Nanobody substitutions at the helix and strand edge of a BTB domain-containing protein

An asparagine at the end of a helix marks the site considered here, on a BTB domain-containing protein from Glomeromycetes. Around it lie helical lysines, a hydrophobic patch and the edge of a beta strand. All structures and effects on binding described here come from a structure prediction model, and none from laboratory measurement.

Target sequence: MTTTTTTTTTTQFLPLDQFVPDLQNVDFQGHLQLIDGIPINYILEKLHNLGPSYYNDKSTADTELHIKGYNKNPFFVHKEYLILQSNFFQKVFKNLTSGDVVTIGLPFPQNFEPILEYLYDGNDDKLYESLDADNYKKIWENVKYLGLGVKAVAVCEAFQEYSET

Starting nanobody sequence: QVQLQESGGGLVQAGGSLRLSCAASGSTSSVRFYGWYRQAPGKEREQVAGIYGDIFEVYADSVKGRFTISRDNDTVYLQMNSLKPEDTAVYYCAAATGEDWRSPSDMDYWGQGTQVTVSS

Co-folded model of the target and the binder:
Amino acid sequence: MTTTTTTTTTTQFLPLDQFVPDLQNVDFQGHLQLIDGIPINYILEKLHNLGPSYYNDKSTADTELHIKGYNKNPFFVHKEYLILQSNFFQKVFKNLTSGDVVTIGLPFPQNFEPILEYLYDGNDDKLYESLDADNYKKIWENVKYLGLGVKAVAVCEAFQEYSET
Amino acid sequence: QVQLQESGGGLVQAGGSLRLSCAASGSTSSVRFYGWYRQAPGKEREQVAGIYGDIFEVYADSVKGRFTISRDNDTVYLQMNSLKPEDTAVYYCAAATGEDWRSPSDMDYWGQGTQVTVSS
């Protein structure tokens, strides 16, 4: 419930790192499904509940992200939302220092933002509703390139199946 | 067994530009990351920019919007625009063959450095 008023006044200092411990040296490929004894899906649920409050918020972000060739740079991002859900970003952030500026390329740079929103809110229906006949293959290629999990791929597959009927 | 040779340093007035080059030779296919580092007198060596394969580039906040790293085969460039006196330092090219690339200790190979001096 609620939070709109509270988040606009004090929450810019809410330390996201309290939810996600230090992941340096963690083998994310299925060898560690718990972080400090907490299941990773529970951590993601908490992060996604907070995500809309942190999305693209310069005051709380740890990294300035640029997409090569995109016309709406930069994005102000939080490593926890990226590294837990993307093999590509795990590699990128493994060695980043807070305050660094990162530029990445994508197969379809102009189709990045719906994916970033999804990383923050975890909302499958919203991602699905953002798809259309012109963009879904482009978003799907970006999803594969970024190494997102099976849920994001399934959204793209569901759209393809629906649009072919 | 990678050798790195920097060039392009020199004296330039504030607001000017320089382009540094780093020629890599030897077993360069093993290199995952090329970085530019700088060290001013009395300061610790700091990473200013780096490029990881064909995947991403990273920049220190102090040089964002002014410096651009690029790579063409085995030559790495650092385009430095809008130079300030505080950019004065010896600039080093470095290469890492592992996946870690943050600190100077992650670098396996270093060039000899090239001096950049920015006069006010």
């Amino acid at each position: 419930m609620t939070t709109t008023t509270t988040t606009t006044t004090t929450t810019q200092f809410l330390p996201l790192d309290q939810f996600v411990p230090d992941l340096q040296n963690v083998d994310f490929q299925g060898h560690l499904q718990l972080i400090d004894g907490i299941p990773i899906n529970y951590i993601l649920e908490k992060l996604h509940n907070l995500g809309p409050s942190y999305y693209n918020d310069k005051s709380t972000a740890d990294t300035e992200l640029h997409i090569k060739g995109y016309n709406k740079n930069p994005f102000f991002v939080h490593k926890e939302y990226l590294i837990l859900q993307s093999n590509f970003f795990q590699k990128v952030f493994k060695n980043l220092t807070s305050g660094d500026v990162v530029t990445i390329g994508l197969p379809f740079p102009q189709n990045f933002e719906p994916i970033l929103e999804y990383l923050y809110d975890g909302n499958d229906d919203k991602l699905y509703e953002s798809l259309d006949a012109d963009n879904y293959k482009k978003i799907w290629e970006n999803v594969k390139y970024l190494g997102l999990g099976v849920k994001a791929v399934a959204v793209c597959e569901a759209f393809q199946e629906y649009s072919e009927t | 067994q990678v050798q790195l040779q920097e060039s392009g340093g020199g004296l330039v007035q504030a607001g000017g530009s320089l382009r540094l080059s780093c020629a890599a030779s030897g077993s360069t296919s093993s290199v995952r990351f090329y970085g530019w580092y700088r060290q001013a007198p009395g300061k610790e060596r700091e990473q200013v920019a780096g490029i990881y394969g064909d995947i991403f580039e990273v920049y220190a906040d102090s040089v964002k919007g002014r410096f651009t790293i690029s790579r063409d085969n085995d030559t790495v460039y650092l385009q430095m625009n809008s130079l300030k006196p505080e950019d004065t330092a010896v600039y080093y090219c470095a290469a890492a063959t592992g996946e870690d690339w943050r600190s100077p200790s992650d670098m396996d190979y270093w060039g000899q450095g090239t001096q950049v001096t920015v006069s006010s």

Numbering is sequential along each chain and follows no antibody scheme. In the starting design, CDR2 residues Glu57 and Tyr59 pair backbone to backbone with target Thr103 and Val101, while Ile55, Phe56 and Val58 rest on target Phe88, Val92 and Leu96. Framework Lys64 forms a salt bridge with target Glu64, and CDR3 gathers around target Lys94 and Asn95. Every substitution is made in the binder, on the running best.

Trial 1 changes arginine 102 to serine in CDR3, and the design ranks far lower than the start. Arg102 lies against target Asn95, whereas the serine variant has no reliably predicted pose. Serine is probably too short to maintain that contact, and it also gives up the positive charge.

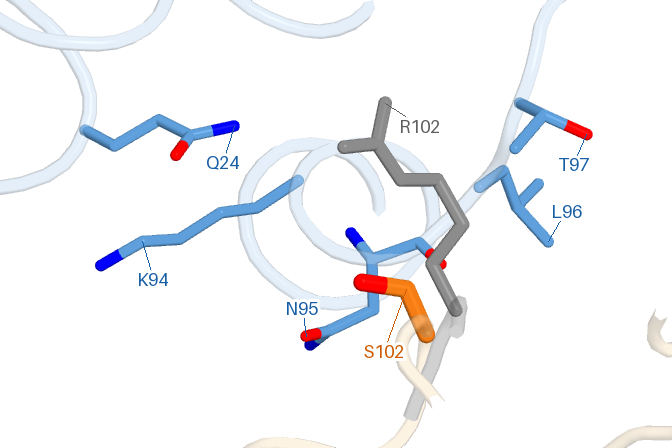
Arginine 102 to serine, with the old side chain gray, the new one orange, and target residues including Lys94, Asn95 and Leu96 blue. Only one of the repeated predictions is pictured each time, with dashes for its possible hydrogen bonds; the discussion ignores those that don't recur across predictions.

Trial 2, valine 58 to proline in CDR2, is computed to be strongly unfavorable. Val58 touches target Leu96 and Asp100, but with proline the binder cannot be placed with confidence. Proline restricts the backbone and may distort the strand pairing on either side of it.

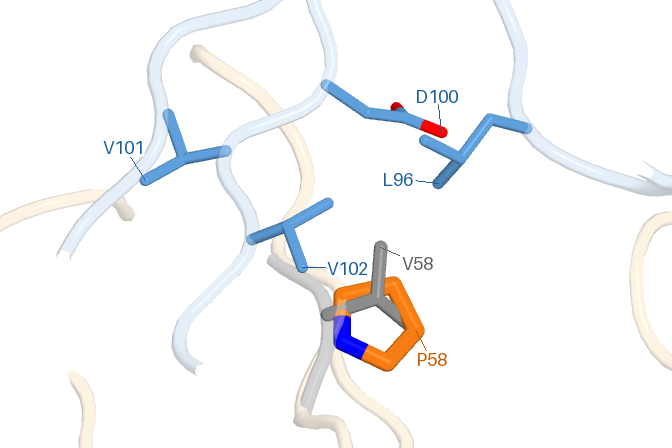
Valine 58 to proline, overlaid on the earlier pose beside target Leu96, Asp100 and Val101.

Trial 3 changes aspartate 106 to glutamate in CDR3 and gives a poorer predicted binder. Neither residue contacts the target steadily, and binder Arg102 even gains a hydrogen bond to the backbone of target Asn95. The contacts do not explain the decline.

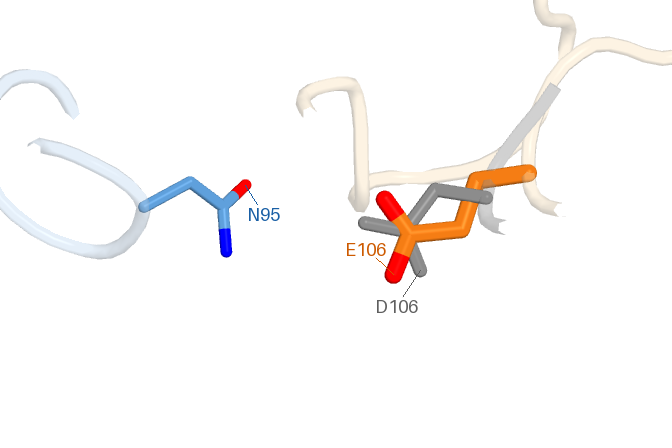
Aspartate 106 to glutamate, shown with target Asn95.

In trial 4, aspartate 100 to tryptophan in CDR3 ranks far lower. Binder Asp100 forms a salt bridge with target Lys94, and the variant's pose is uncertain. A bulky neutral ring seems a poor replacement for a small acid facing a lysine.

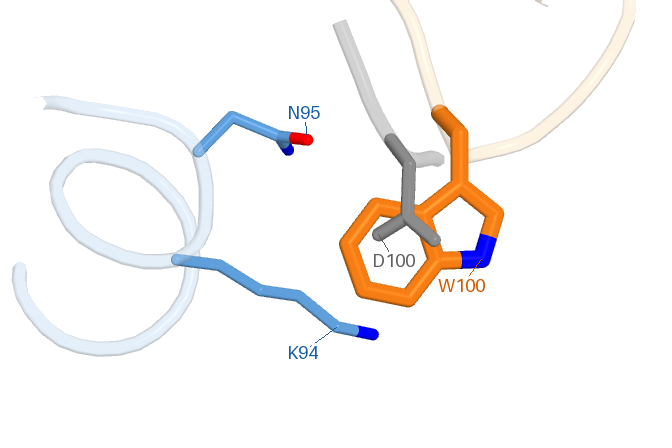
Aspartate 100 to tryptophan, near target Lys94 and Asn95.

Trial 5 changes arginine 102 to lysine, which ranks higher and enters the running best. Lys102 keeps the contact with target Asn95 and adds a salt bridge to target Asp100, while binder Phe56 gains contact with target Val102. The flexible lysine plausibly positions its charge beside the acid more easily than arginine does.

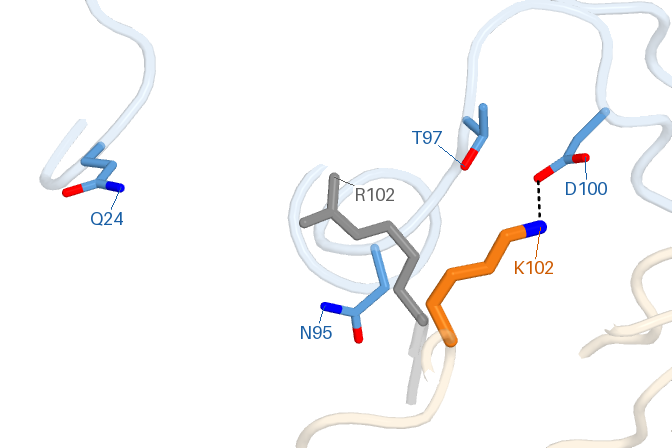
Arginine 102 to lysine, with target Asn95, Thr97 and Asp100.

Trial 6 combines glutamate 99 to threonine with aspartate 100 to valine, yielding a much poorer predicted binder. In the running best, Glu99 only grazes target Lys94 and Asn95, while binder Asp100 forms a salt bridge with the first and a hydrogen bond with the second. The variant has no dependable pose. Removing two CDR3 acids beside a lysine is a likely cause, although their effects cannot be separated.

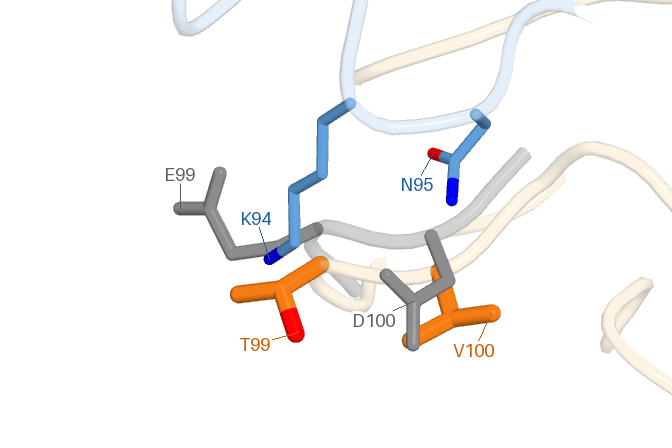
Glutamate 99 to threonine and aspartate 100 to valine, overlaid on the earlier pose near target Lys94 and Asn95.

In trial 7, phenylalanine 56 to tyrosine in CDR2 is computed to be strongly unfavorable. Phe56 touches target Val92 and Val102, but Tyr56 keeps only Val92, and binder Asp100 and Trp101 each lose a hydrogen bond to target Asn95. In this background, accommodating the hydroxyl may shift the binder enough to disturb CDR3.

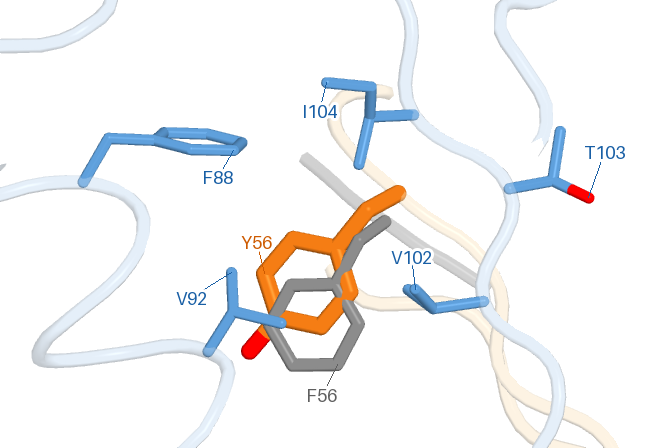
Phenylalanine 56 to tyrosine, among target Phe88, Val92, Val102 and Ile104.

Trial 8 makes two CDR2 substitutions, tyrosine 52 to histidine and phenylalanine 56 to asparagine, and ranks far lower. Tyr52 only brushes target Lys91, whereas Phe56 covers target Val92 and Val102. The variant cannot be placed reliably. A polar amide would suit those valines poorly, but the histidine may also contribute.

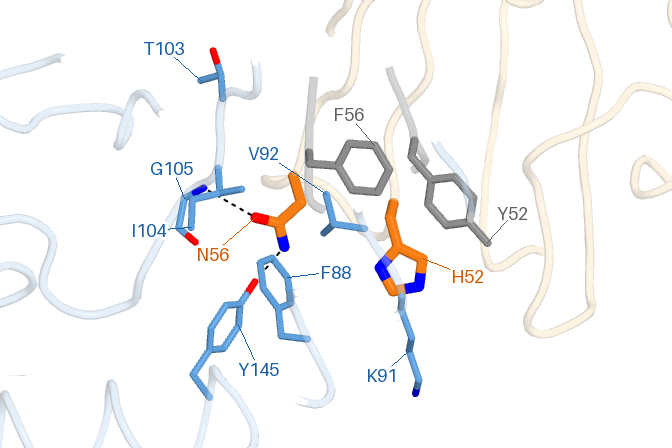
Tyrosine 52 to histidine and phenylalanine 56 to asparagine, with target Phe88, Lys91 and Val92.

Trial 9 pairs glutamate 57 to isoleucine with lysine 102 to threonine, and the result is a much poorer predicted binder. The original residues form salt bridges with target Lys68 and Asp100, respectively, and no convincing pose remains. Neither replacement is charged, so either loss could be responsible.

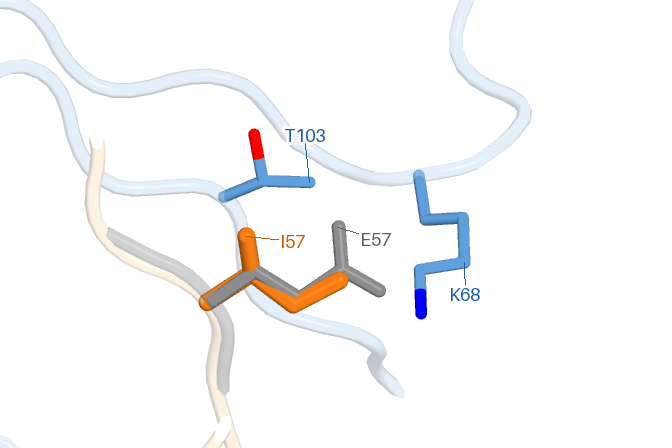
Glutamate 57 to isoleucine, overlaid on the earlier pose beside target Lys68 and Thr103.

Trial 10, glutamate 57 to tyrosine, ranks far lower. Glu57 pairs its charge with target Lys68 and its backbone with target Thr103, while the tyrosine variant has no settled placement. Tyrosine could in principle make the same backbone bond, which points to the lost charge or the added bulk.

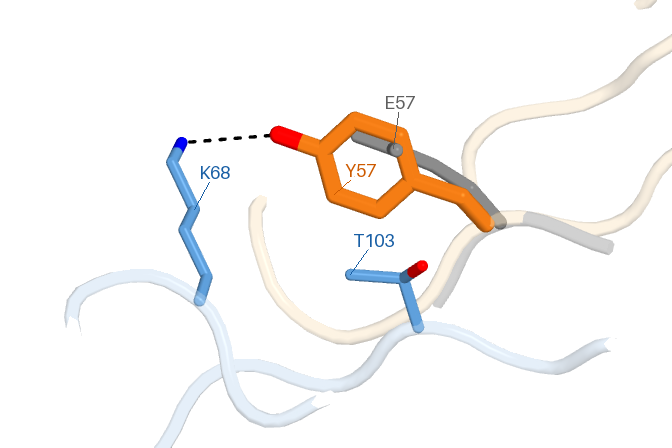
Glutamate 57 to tyrosine, with target Lys68 and Thr103.

Trial 11 changes lysine 102 to threonine alone and is computed to be strongly unfavorable. Without the lysine that reaches target Asn95 and Asp100, the pose becomes uncertain, so this substitution could suffice to explain trial 9. As with serine, a short neutral side chain appears inadequate here.

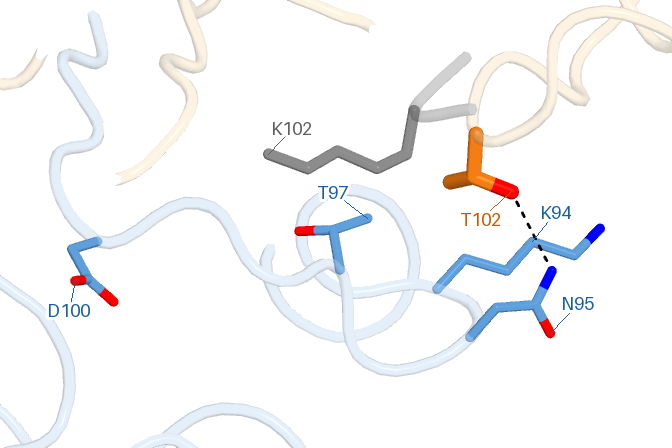
Lysine 102 to threonine, near target Asn95, Thr97 and Asp100.

In trial 12, tyrosine 59 to valine in CDR2 gives a better predicted binder and is carried forward. The backbone bond to target Val101 persists. Framework Asp61 now touches target Gly99 and binder Lys102 hydrogen bonds to target Thr97, although Phe56 loses contact with target Val102. Valine favors strand conformations, and its smaller size may let the neighboring framework settle closer.

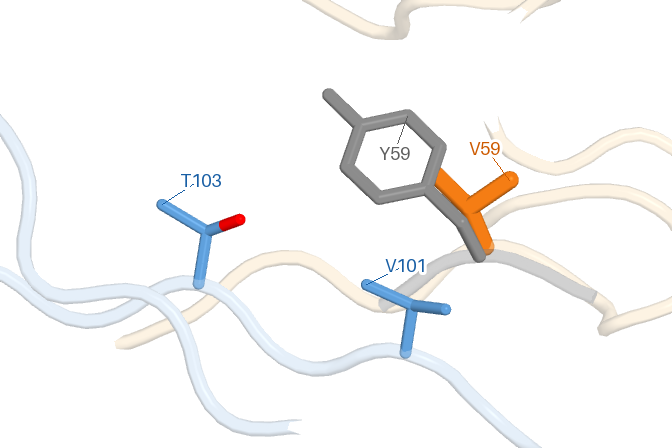
Tyrosine 59 to valine, beside target Val101 and Thr103.

Trial 13 changes phenylalanine 56 to isoleucine and ranks about the same, leaving the running best unchanged. Phe56 at this stage touches target Val92 and Ile104, whereas Ile56 touches Phe88 and Val92. Binder Ile55 trades its contact with target Phe88 for a backbone bond to target Gly105, and binder Glu99 and Trp101 engage target Lys91. Meanwhile, Val58 parts from target Asp100 and Trp101 loses a hydrogen bond to target Asn95. The gains and losses appear to cancel.

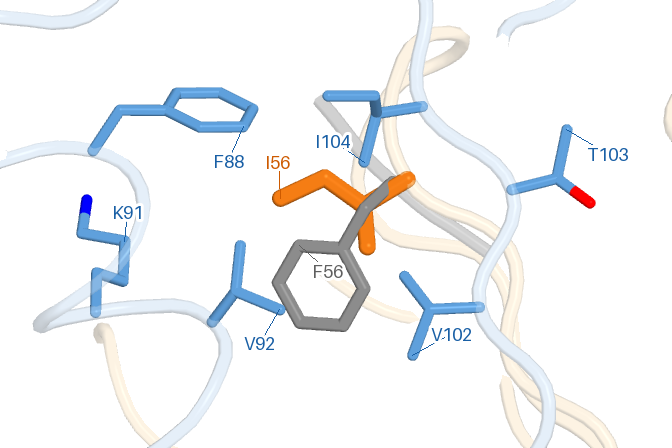
Phenylalanine 56 to isoleucine, among target Phe88, Lys91, Val92 and Ile104.

Trial 14 combines isoleucine 55 to valine with phenylalanine 56 to tyrosine; the pair is computed to be favorable, and both are kept. Val55 still rests on target Phe88, and Tyr56 on target Val92 and Ile104. Binder Lys102 gains a backbone hydrogen bond to target Asn95 but loses its bond to Thr97 and its salt bridge with target Asp100, so the contacts do not clearly explain the gain. Unlike in trial 7, the tyrosine is accompanied by Val55 and Val59, and either smaller neighbor might help accommodate it. Neither new substitution can be credited alone.

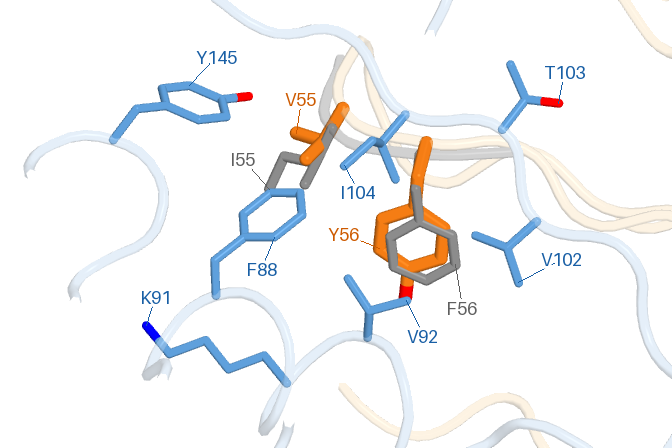
Isoleucine 55 to valine and phenylalanine 56 to tyrosine, with target Phe88, Val92 and Ile104.

Trial 15, tryptophan 101 to tyrosine in CDR3, ranks lower. Tyr101 retains the backbone hydrogen bond and packing with target Asn95 but no longer reaches Leu96. A new backbone bond from binder Glu99 to Asn95 apparently does not make up for the smaller ring.

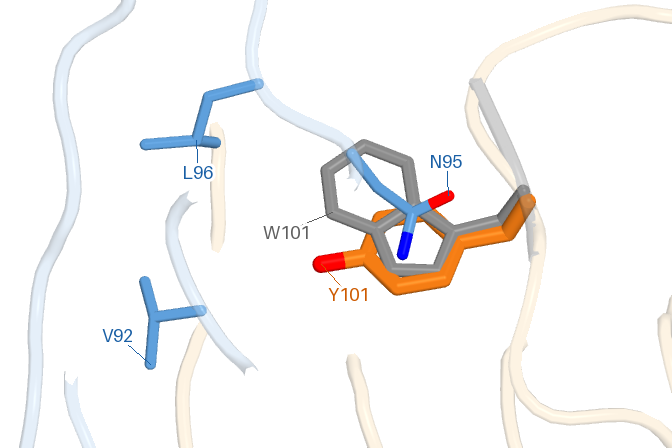
Tryptophan 101 to tyrosine, near target Val92, Asn95 and Leu96.

In trial 16, aspartate 100 to phenylalanine gives a much poorer predicted binder. The salt bridge with target Lys94 gives way to glancing contact with Lys94 and Asn95, and binder Trp101 loses its hold on target Leu96. Together with the tryptophan and valine variants, this suggests that hydrophobic surface cannot replace the acid.

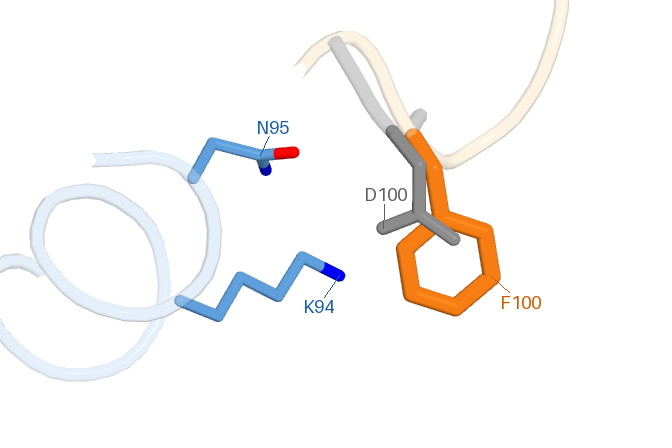
Aspartate 100 to phenylalanine, beside target Lys94 and Asn95.

Trial 17 changes tryptophan 101 to arginine, and the design ranks far lower. Like tyrosine, arginine preserves both contacts with target Asn95 and misses Leu96. The larger penalty may reflect a positive charge brought near the lysines of the target helix, on top of the lost aromatic surface.

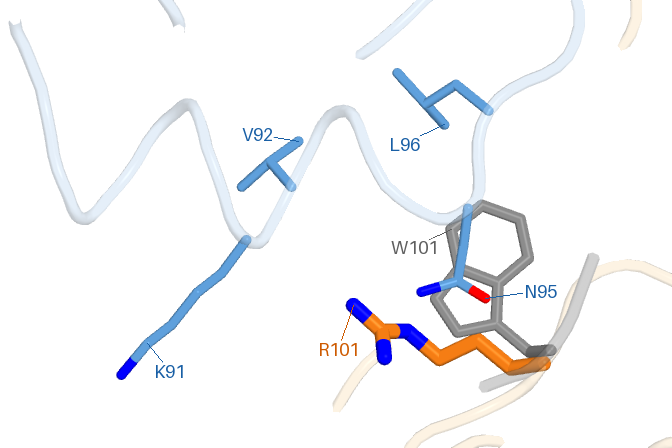
Tryptophan 101 to arginine, with target Lys91, Val92, Asn95 and Leu96.

Trial 18, tyrosine 56 to aspartate, is computed to be strongly unfavorable. Tyr56 covers target Val92 and Ile104, whereas the aspartate variant has no trustworthy pose. Burying a small charged group against hydrophobic side chains is probably costly, in keeping with the variant that carries asparagine here.

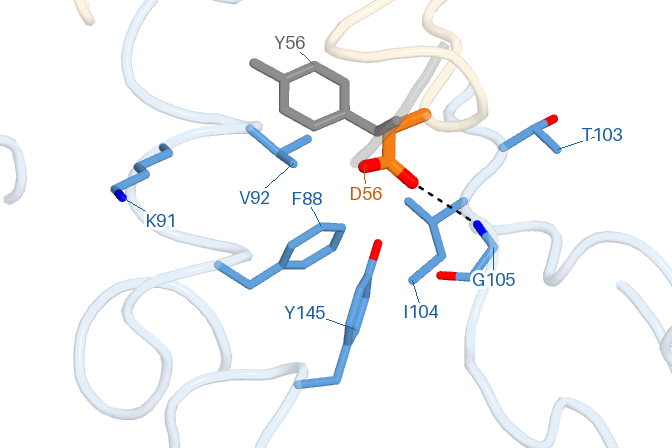
Tyrosine 56 to aspartate, among target Phe88, Val92 and Ile104.

The overall best is the design from trial 14, which ranks far higher than the start and has a confidently predicted interface. It carries isoleucine 55 to valine, phenylalanine 56 to tyrosine, tyrosine 59 to valine and arginine 102 to lysine.

Final nanobody sequence: QVQLQESGGGLVQAGGSLRLSCAASGSTSSVRFYGWYRQAPGKEREQVAGIYGDVYEVVADSVKGRFTISRDNDTVYLQMNSLKPEDTAVYYCAAATGEDWKSPSDMDYWGQGTQVTVSS

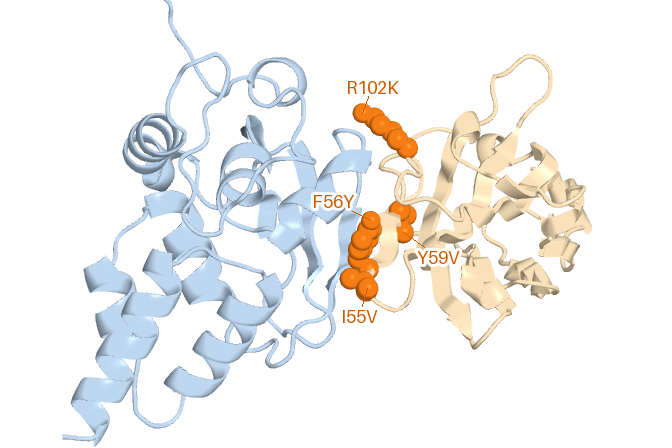
The whole final complex, with the target pale blue, the binder pale orange and the side chains that differ from the start as orange spheres.

Against this target, the predictions favor a CDR2 strand whose backbone at positions 57 and 59 pairs with target Thr103 and Val101, with valine preferred over tyrosine at 59. Binder positions 55, 56 and 58 supply hydrophobic cover for target Phe88, Val92, Ile104 and Leu96. Position 56 accepts phenylalanine or isoleucine, and tyrosine depending on its neighbors. Acids at binder positions 57 and 100 are favored opposite target Lys68 and Lys94; framework Lys64 also meets target Glu64, though it is never varied. Around target Asn95, the predictions prefer tryptophan at binder position 101, which also reaches target Leu96, and a long positive side chain at 102, with lysine ahead of arginine even though its salt bridge is absent from the final design. They disfavor proline within the paired strand, small polar or charged residues at 56, hydrophobic or aromatic replacements for either acid, tyrosine and especially arginine at 101, and short neutral side chains at 102.